Target, a bacterial murein hydrolase activator of the EnvC family (possibly a single domain of it): GIDLTAFAGMTVHAAAPGRVLFAGTEPGRFGQLIVIDHGGGWATAYAYLGKVSVREGQQVARGADIARIGSSGEATRPTLHFELRKDNVP

Starting binder, a 122-residue nanobody (VHH): QVQLVESGGGSVQPGESLRLSCQASGRTFSRFSFAWYRQAPGKQRELVARIGYFGDTSYGDSAWGRFTISRDNTRNTVYLQMTSLNVEDTAVYYCNGRGLNLSLLSFTDSYWGRGTQVTVSS

A model of the two together, with the target as the first chain:
């Protein structure tokens, strides 16, 4: 994953079209968290968020406004934690 | 933790149909994607069909046009409907689940059933 330093309140946009698999609080490390399923085994995750603007099951377009930058979870300053994952078959 | 149990296998003649079931128990079925694999004696395990978290499907070359994967989130069950079976479909069929681990943001948590035998012979 990648941690990107940013300004609080900046808009976070979906990296690709998909459907929200998770939106809410991960109480351990990631705080406010969105996971988007893009199909074909691909997913993206967006952590340390402030306000989350989407819900589980919601369909989003590429570039859709999904959240605001915050400092939830383990972040100590305005930060976006971003992951791109492929569901690999063993 | 999740446990996967396959059923519905058996012996059939060429051209007949079978429906396999995979019952999942444990945590959050809706946060799993599922697949069916098969392994014939002396061969490597091969993908038959996949179904994503929201029902999108894809199929391996051997299953195209003949098999249908589906899921029922209220029954925590994945199905494989097999039609037009031939002798080359004889194998042990395995259910595979891959879950999202939110605390690690990992899709690599993979669970396998013990398999169910399908035998096609005249």
């Amino acid at each position: 994953g990648i941690d990107l330093t940013a300004f609080a309140g900046m808009t976070v946009h979906a990296a690709a079209p998909g459907r929200v698999l998770f939106a809410g609080t991960e109480p351990g490390r990631f705080g406010q968290l969105i996971v988007i399923d893009h199909g074909g085994g691909w997913a993206t995750a967006y952590a340390y968020l402030g306000k989350v603007s989407v819900r589980e099951g919601q369909q989003v377009a590429r570039g859709a406004d999904i959240a605001r930058i915050g400092s939830s979870g383990e972040a100590t300053r305005p930060t976006l934690h971003f992951e791109l994952r492929k569901d690999n078959v063993p | 933790q999740v446990q996967l149990v396959e059923s519905g296998g058996g012996s059939v003649q060429p051209g007949e149909s079978l429906r396999l079931s995979c019952q999942a128990s444990g945590r959050t079925f809706s946060r799993f994607s599922f697949a069916w694999y098969r392994q014939a004696p002396g061969k490597q395990r091969e993908l038959v069909a996949r179904i994503g978290y929201f029902g999108d499907t894809s199929y391996g070359d051997s299953a195209w046009g003949r098999f249908t994967i589906s899921r029922d989130n209220t029954r925590n069950t994945v199905y494989l409907q097999m039609t037009s079976l031939n002798v080359e479909d004889t194998a042990v069929y395995y259910c595979n689940g891959r879950g999202l681990n939110l605390s690690l943001l990992s899709f690599t948590d993979s669970y396998w059933g013990r398999g169910t035998q399908v035998t096609v012979s005249s």

The site consists of target strands and their adjoining loops. Hydrophobic residues such as L21, F22, F30, L33 and V35 lie among charged ones, including R19, D37, E83, R85, K86 and D87. In the starting model, the binder's CDR1 reaches target F22, E56 and D87, its CDR2 lies against R19, L21 and D37, and its CDR3 covers the surface from L21 to R85. Both chains are numbered sequentially, without an antibody numbering scheme.

All structures and outcomes here are computed, and none has been measured at the bench. Each mutant is made from, and compared with, the best design so far, called the baseline. Substitutions always refer to the binder.

S106I, in CDR3, is predicted to destabilize the complex. The serine makes no steady contact with the target, yet with isoleucine the binder can no longer be placed with confidence. No lost side-chain contact explains this, although a bulky, β-branched residue may disturb the shape of the loop.

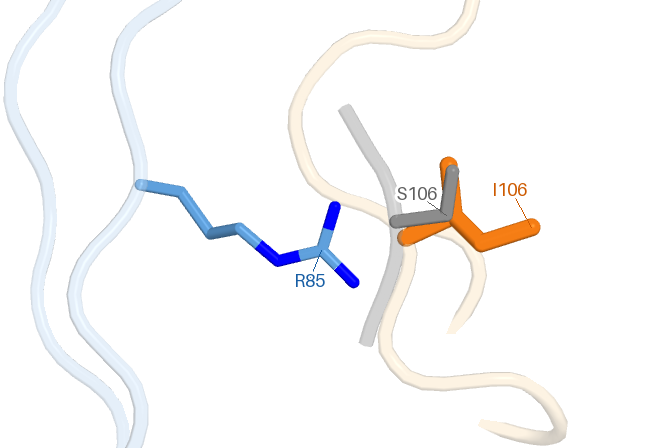
S106I near target R85, with the old side chain in gray, the new one in orange and target residues in blue. In every panel, a dashed line is a polar contact in that particular model; some don't hold up in repeat predictions, and the text doesn't count them.

Y53F, in CDR2, is predicted to stabilize the complex and becomes the baseline. Phenylalanine rests against target L21 and D37 just as tyrosine does, so the contacts do not account for the gain. One possibility is that the tyrosine hydroxyl pays a cost for leaving water without finding a good partner.

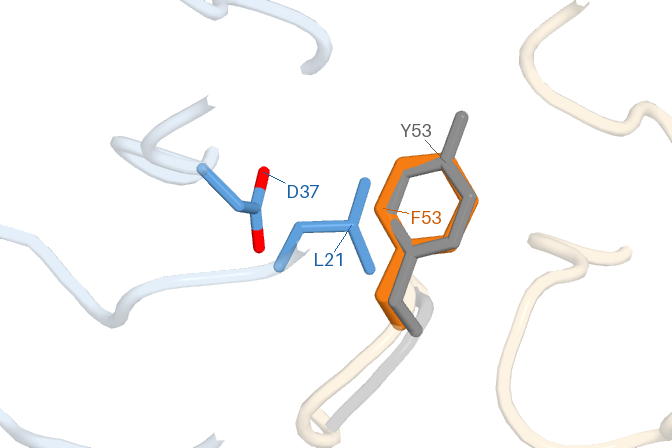
Y53F with target L21 and D37.

F54H, at the next CDR2 position, lowers the predicted stability. Phenylalanine lies across target R19, V20, L21 and D37. Histidine retains R19 and D37 and forms a hydrogen bond to the latter, but gives up V20 and L21, while binder S33 and R50 lose their polar links to target D87. The new bond appears to be a poor exchange for hydrophobic coverage.

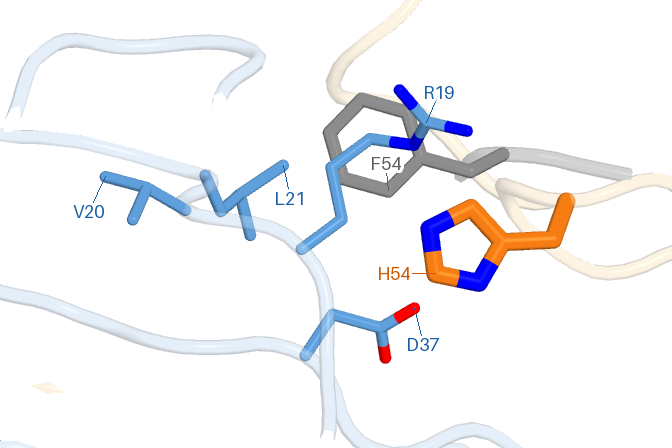
F54H with target R19, V20, L21 and D37.

With S33D, in CDR1, the complex is predicted to be strongly destabilized. The serine forms a hydrogen bond to target D87, whereas the aspartate mutant has no reliable modelled pose. Repulsion is a plausible contributor, since the substitution would bring a negative charge up to the target's carboxylate.

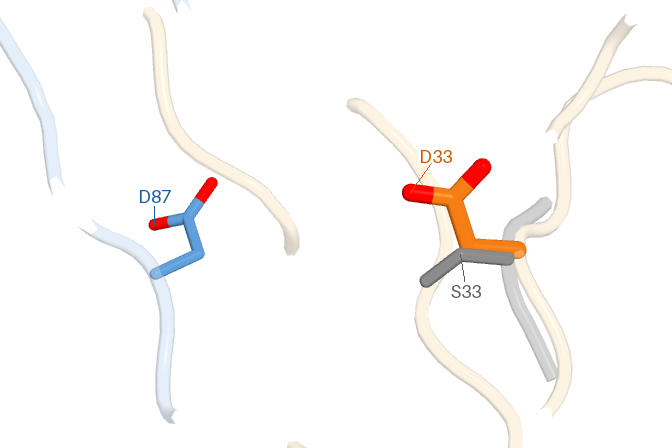
S33D with target D87.

L100F, in CDR3, is predicted to stabilize the complex substantially and joins Y53F in the baseline. Leucine contacts target V35, while phenylalanine extends to A43 and R85 as well. Nearby, binder L102 now meets target L33, and binder S106 meets R85. The larger ring seems to fill the space better and seat the loop more closely. The gain comes even though binder S33 loses its hydrogen bond to D87 and binder R50 approaches the similarly charged target K86.

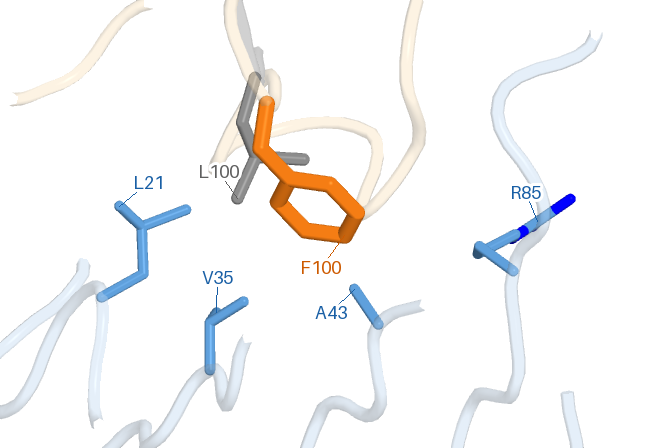
L100F with target L21, V35, A43 and R85.

Predicted stability falls with R98I, at the base of CDR3. Arginine lies against target D87 and forms a salt bridge with it, whereas isoleucine only grazes D87 and N88. A shorter, uncharged side chain cannot pair with the carboxylate, which probably accounts for the loss.

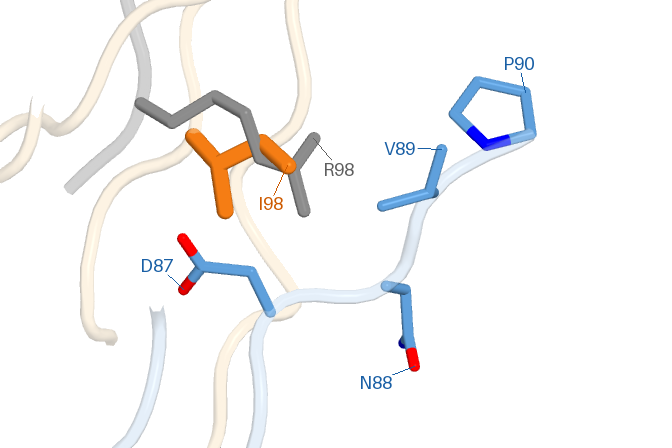
R98I with target D87, N88, V89 and P90.

S33P is predicted to destabilize the complex severely. In the current baseline the serine only brushes target D87, and proline has no steady contact at all. Binder R50 also moves away from target K86 and V89. So small a direct contact hardly explains so large an effect, and proline may instead distort the binder by constraining the backbone and removing its amide hydrogen.

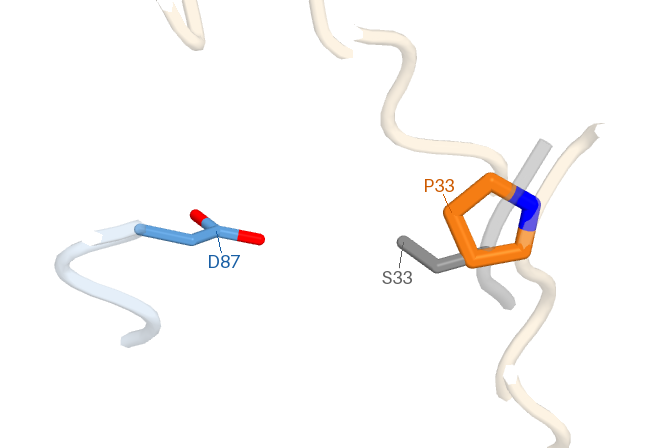
S33P with target D87.

S33N also brings a large predicted loss of stability. Asparagine fails to engage target D87, and the interface shifts. Binder R31 and L104 gain hydrogen bonds involving target L21 and R85, respectively, and F100 reaches L21. In CDR2, however, F53 leaves target D37, and D56 loses a hydrogen bond to the backbone of target G40. Because asparagine is neutral, charge cannot be the only difficulty at position 33, which may accommodate a larger polar group poorly.

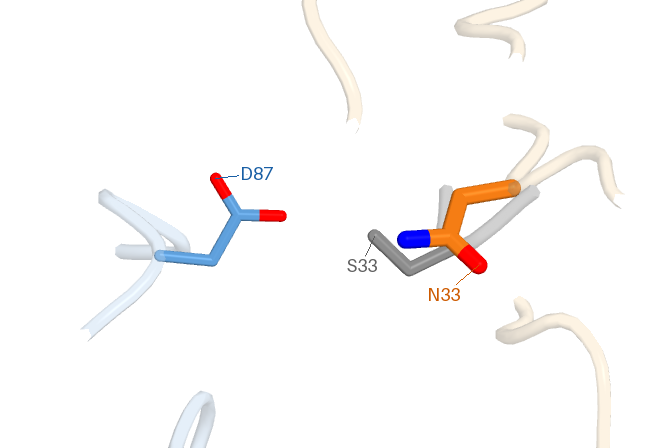
S33N with target D87.

R31I, in CDR1, is predicted to destabilize the complex. Arginine lies on target F22 and forms a salt bridge with target E56. Isoleucine holds on to neither, and binder F53 loses contact with target D37. Reach seems to matter here, since hydrophobicity alone does not preserve even the contact with the aromatic F22.

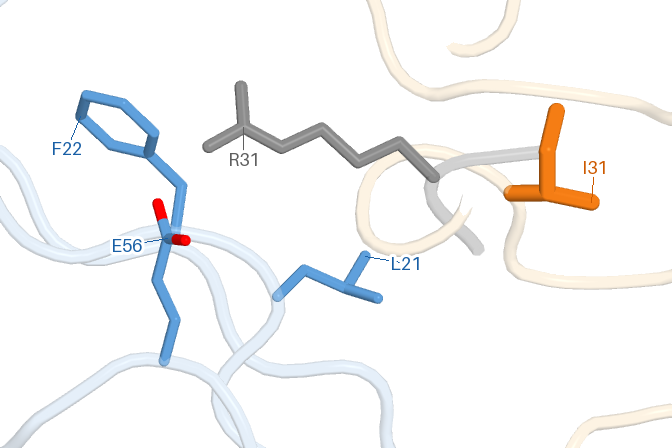
R31I with target L21, F22 and E56.

The CDR3 substitution L105V gives a complex predicted to be less stable. Leucine sits among target F30, L33, A45 and E83, and its backbone forms a hydrogen bond to R85. Valine keeps that bond and the contacts with F30 and E83, but falls short of L33 and A45, while binder F100 trades target A43 for L21. The shorter side chain probably leaves this largely hydrophobic pocket underfilled.

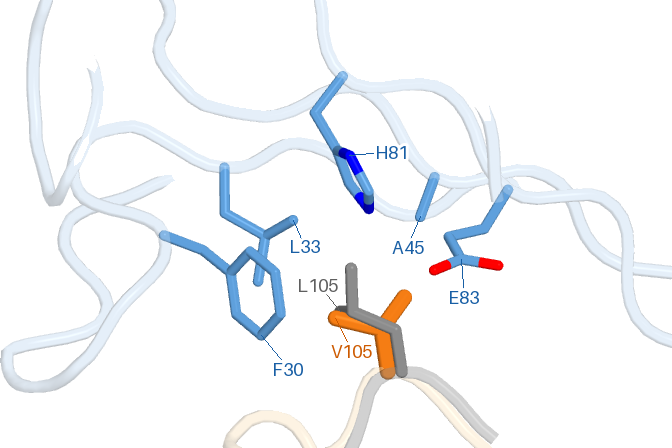
L105V with target F30, L33, A45, H81 and E83.

R98H is likewise predicted to destabilize the complex. Histidine stays against target D87, but a hydrogen bond replaces the salt bridge. Binder F54, F100 and W112 pick up target G57, L21 and P90, respectively, while F54 leaves D37 and binder D56 loses its bond to G40. Together with R98I, this suggests that the length and charge of arginine suit this acidic loop better than a mostly neutral hydrogen-bonding ring does.

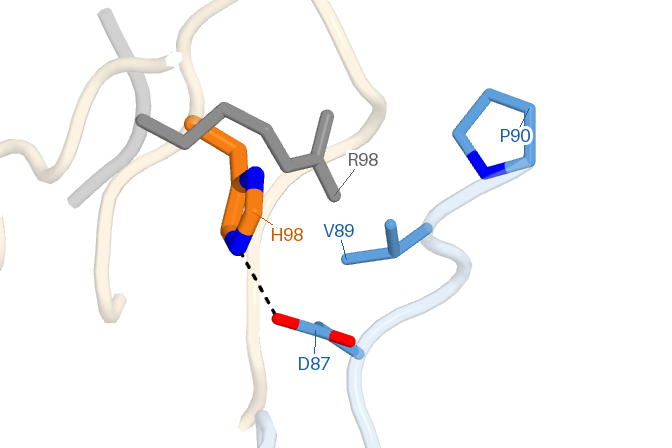
R98H with target D87, V89 and P90.

S33V is predicted to stabilize the complex and is carried forward with Y53F + L100F. Like serine in the preceding baseline, valine makes only glancing contact with target D87, and the salt bridge from binder R31 to target E56 is lost. The contacts therefore offer no explanation. A compact, nonpolar residue that favors extended backbone may support the binder's own structure in a way that aspartate, asparagine and proline do not.

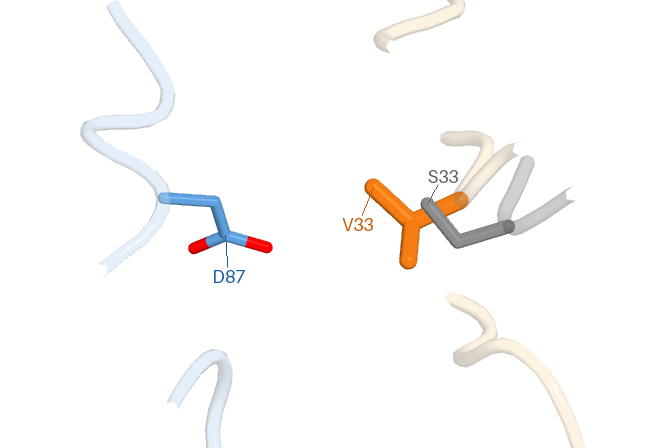
S33V with target D87.

F107L, in CDR3, reduces the predicted stability. Phenylalanine lies along target R85, K86 and D87, whereas leucine makes no lasting contact. Binder F100 and S106 also come away from R85, and R50 from V89. New contacts from binder R31, F100 and S103 to target E56, L21 and E26, respectively, do not compensate. The broad ring may help hold CDR3 against this stretch of the target.

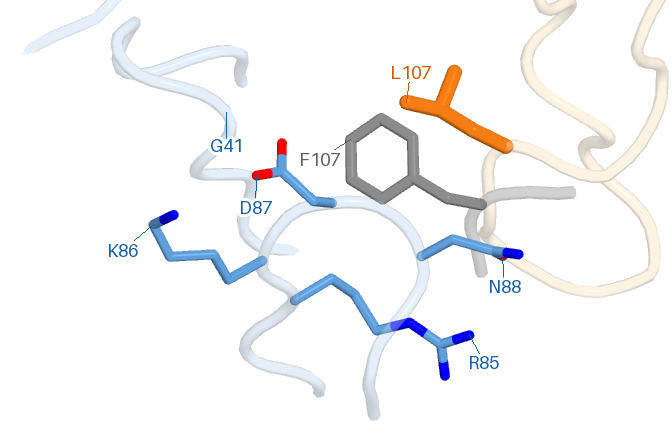
F107L with target G41, R85, K86, D87 and N88.

For D56T, in CDR2, the prediction is destabilization. The binder's aspartate lies close to the like charge of target D37, and threonine removes that apparent clash without making any steady contact of its own. The contacts do not explain the result, which cautions against assuming that every nearby pair of like charges is worth removing.

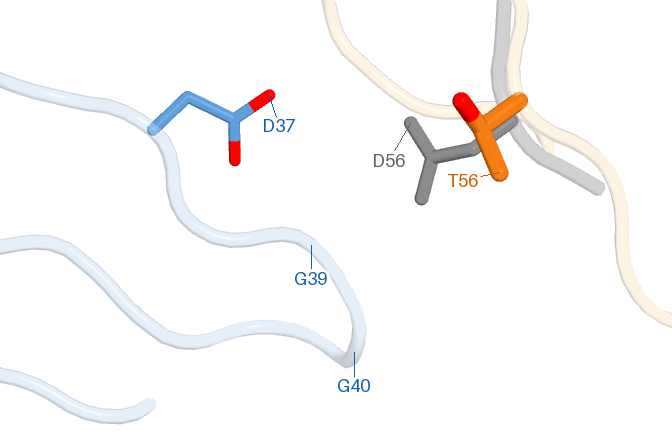
D56T with target D37, G39 and G40.

F54G is predicted to destabilize the complex sharply. Without the ring, packing against target R19, V20 and L21 disappears, and only a faint contact with D37 remains. Glycine may also loosen CDR2. The penalty is greater than that for histidine in an earlier baseline, consistent with a need for both bulk and hydrophobicity at this position.

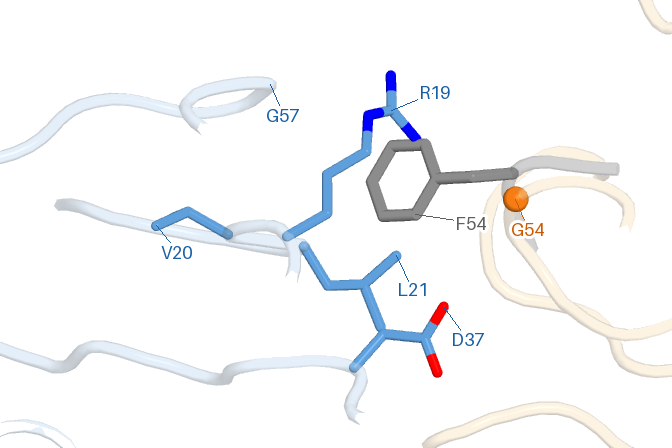
F54G with target R19, V20, L21 and D37.

S30R, in CDR1, leaves the predicted stability essentially unchanged and is not retained. Serine and arginine both merely skim target L21. Binder R50 loses its salt bridge to target D87, with no evident net cost. Position 30 appears peripheral, so the added length and charge find little to act on.

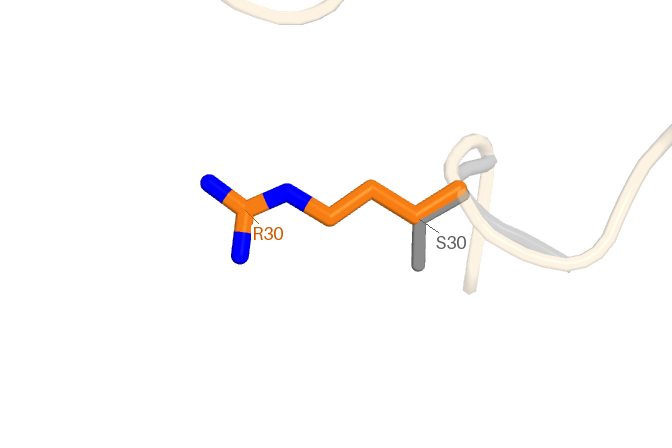
S30R, with no target residue close enough to be drawn.

F107I is predicted to make the complex less stable. Isoleucine contacts target D87 and adds a backbone hydrogen bond to it, but lacks the ring's contacts with R85 and K86. Binder F100 leaves R85 and L102 leaves target L33, although R31, R50 and F100 gain target E56, P90 and L21, respectively. Both aliphatic replacements thus lose R85, suggesting that a flat aromatic face suits the long arginine side chain better.

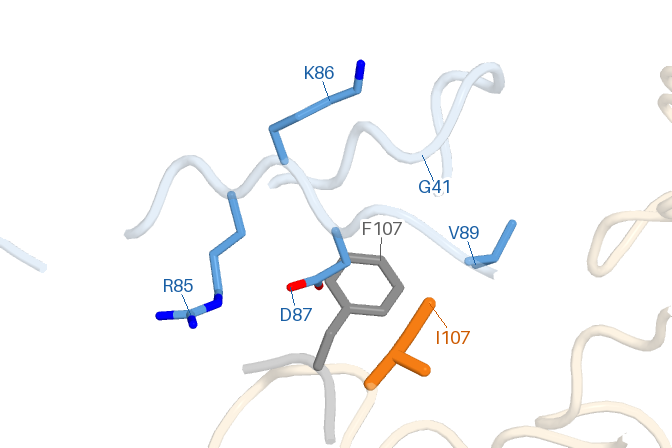
F107I with target G41, R85, K86, D87 and V89.

D56Y causes a large predicted destabilization. Tyrosine removes the negative charge near target D37 but makes only marginal contact with G40. As with threonine, relieving the apparent repulsion brings no benefit. The contacts leave the reason open, though aspartate may help shape the CDR2 turn, where a large ring could be especially awkward.

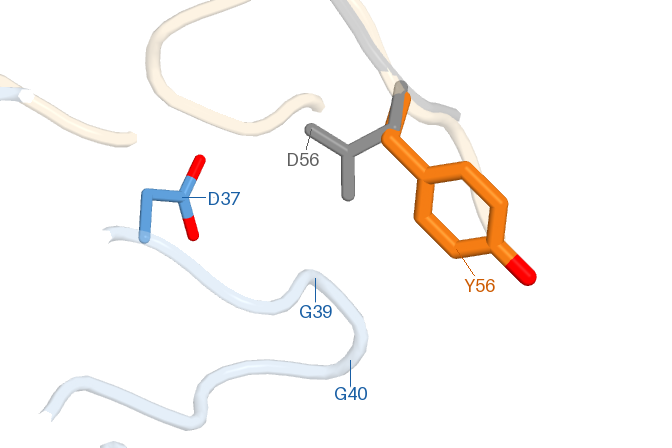
D56Y with target D37, G39 and G40.

The best design overall is S33V + Y53F + L100F. It has a confidently modelled interface and is predicted to form a much more stable complex than the starting nanobody.

Its sequence is: QVQLVESGGGSVQPGESLRLSCQASGRTFSRFVFAWYRQAPGKQRELVARIGFFGDTSYGDSAWGRFTISRDNTRNTVYLQMTSLNVEDTAVYYCNGRGFNLSLLSFTDSYWGRGTQVTVSS

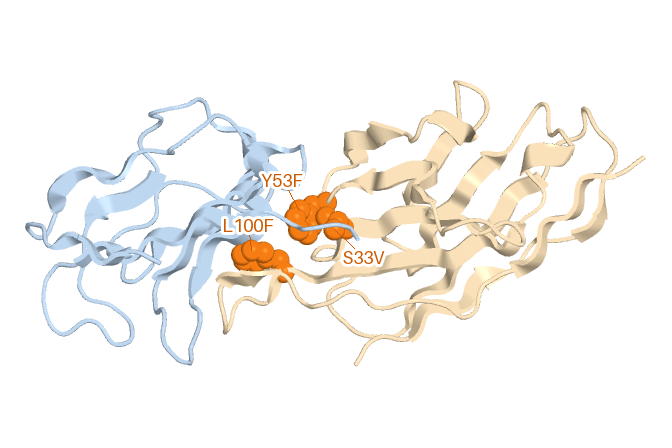
The whole final complex, with the target in pale blue, the binder in pale orange and the side chains that differ from the start as orange spheres.

Against this target, the predictions favor large hydrophobic side chains that cover the exposed strands. In CDR2, these are F53 on target L21 and D37, and F54 across R19, V20, L21 and D37. In CDR3, they are F100 on target V35 and R85, the source of the largest gain, L105 among F30, L33, A45 and E83, and F107 along R85, K86 and D87. Binder L102 on target F22 and L33, and framework residues Y37 and W112 at target P90, complete the modelled packing but are not tested by substitution.

Around this core, the predictions favor arginine at binder positions 31 and 98, although their salt bridges do not persist in every model. In the best design, R98 bonds to the backbone of target N88, and the untested R50 pairs with D87. They also favor valine at binder position 33, aspartate at 56 despite the neighboring target D37, and serine over isoleucine at 106, while position 30 tolerates serine or arginine. The changes they disfavor are shrinking the hydrophobic anchors, exchanging their packing for a hydrogen bond, removing the charge at 56, and placing aspartate, asparagine or proline at 33.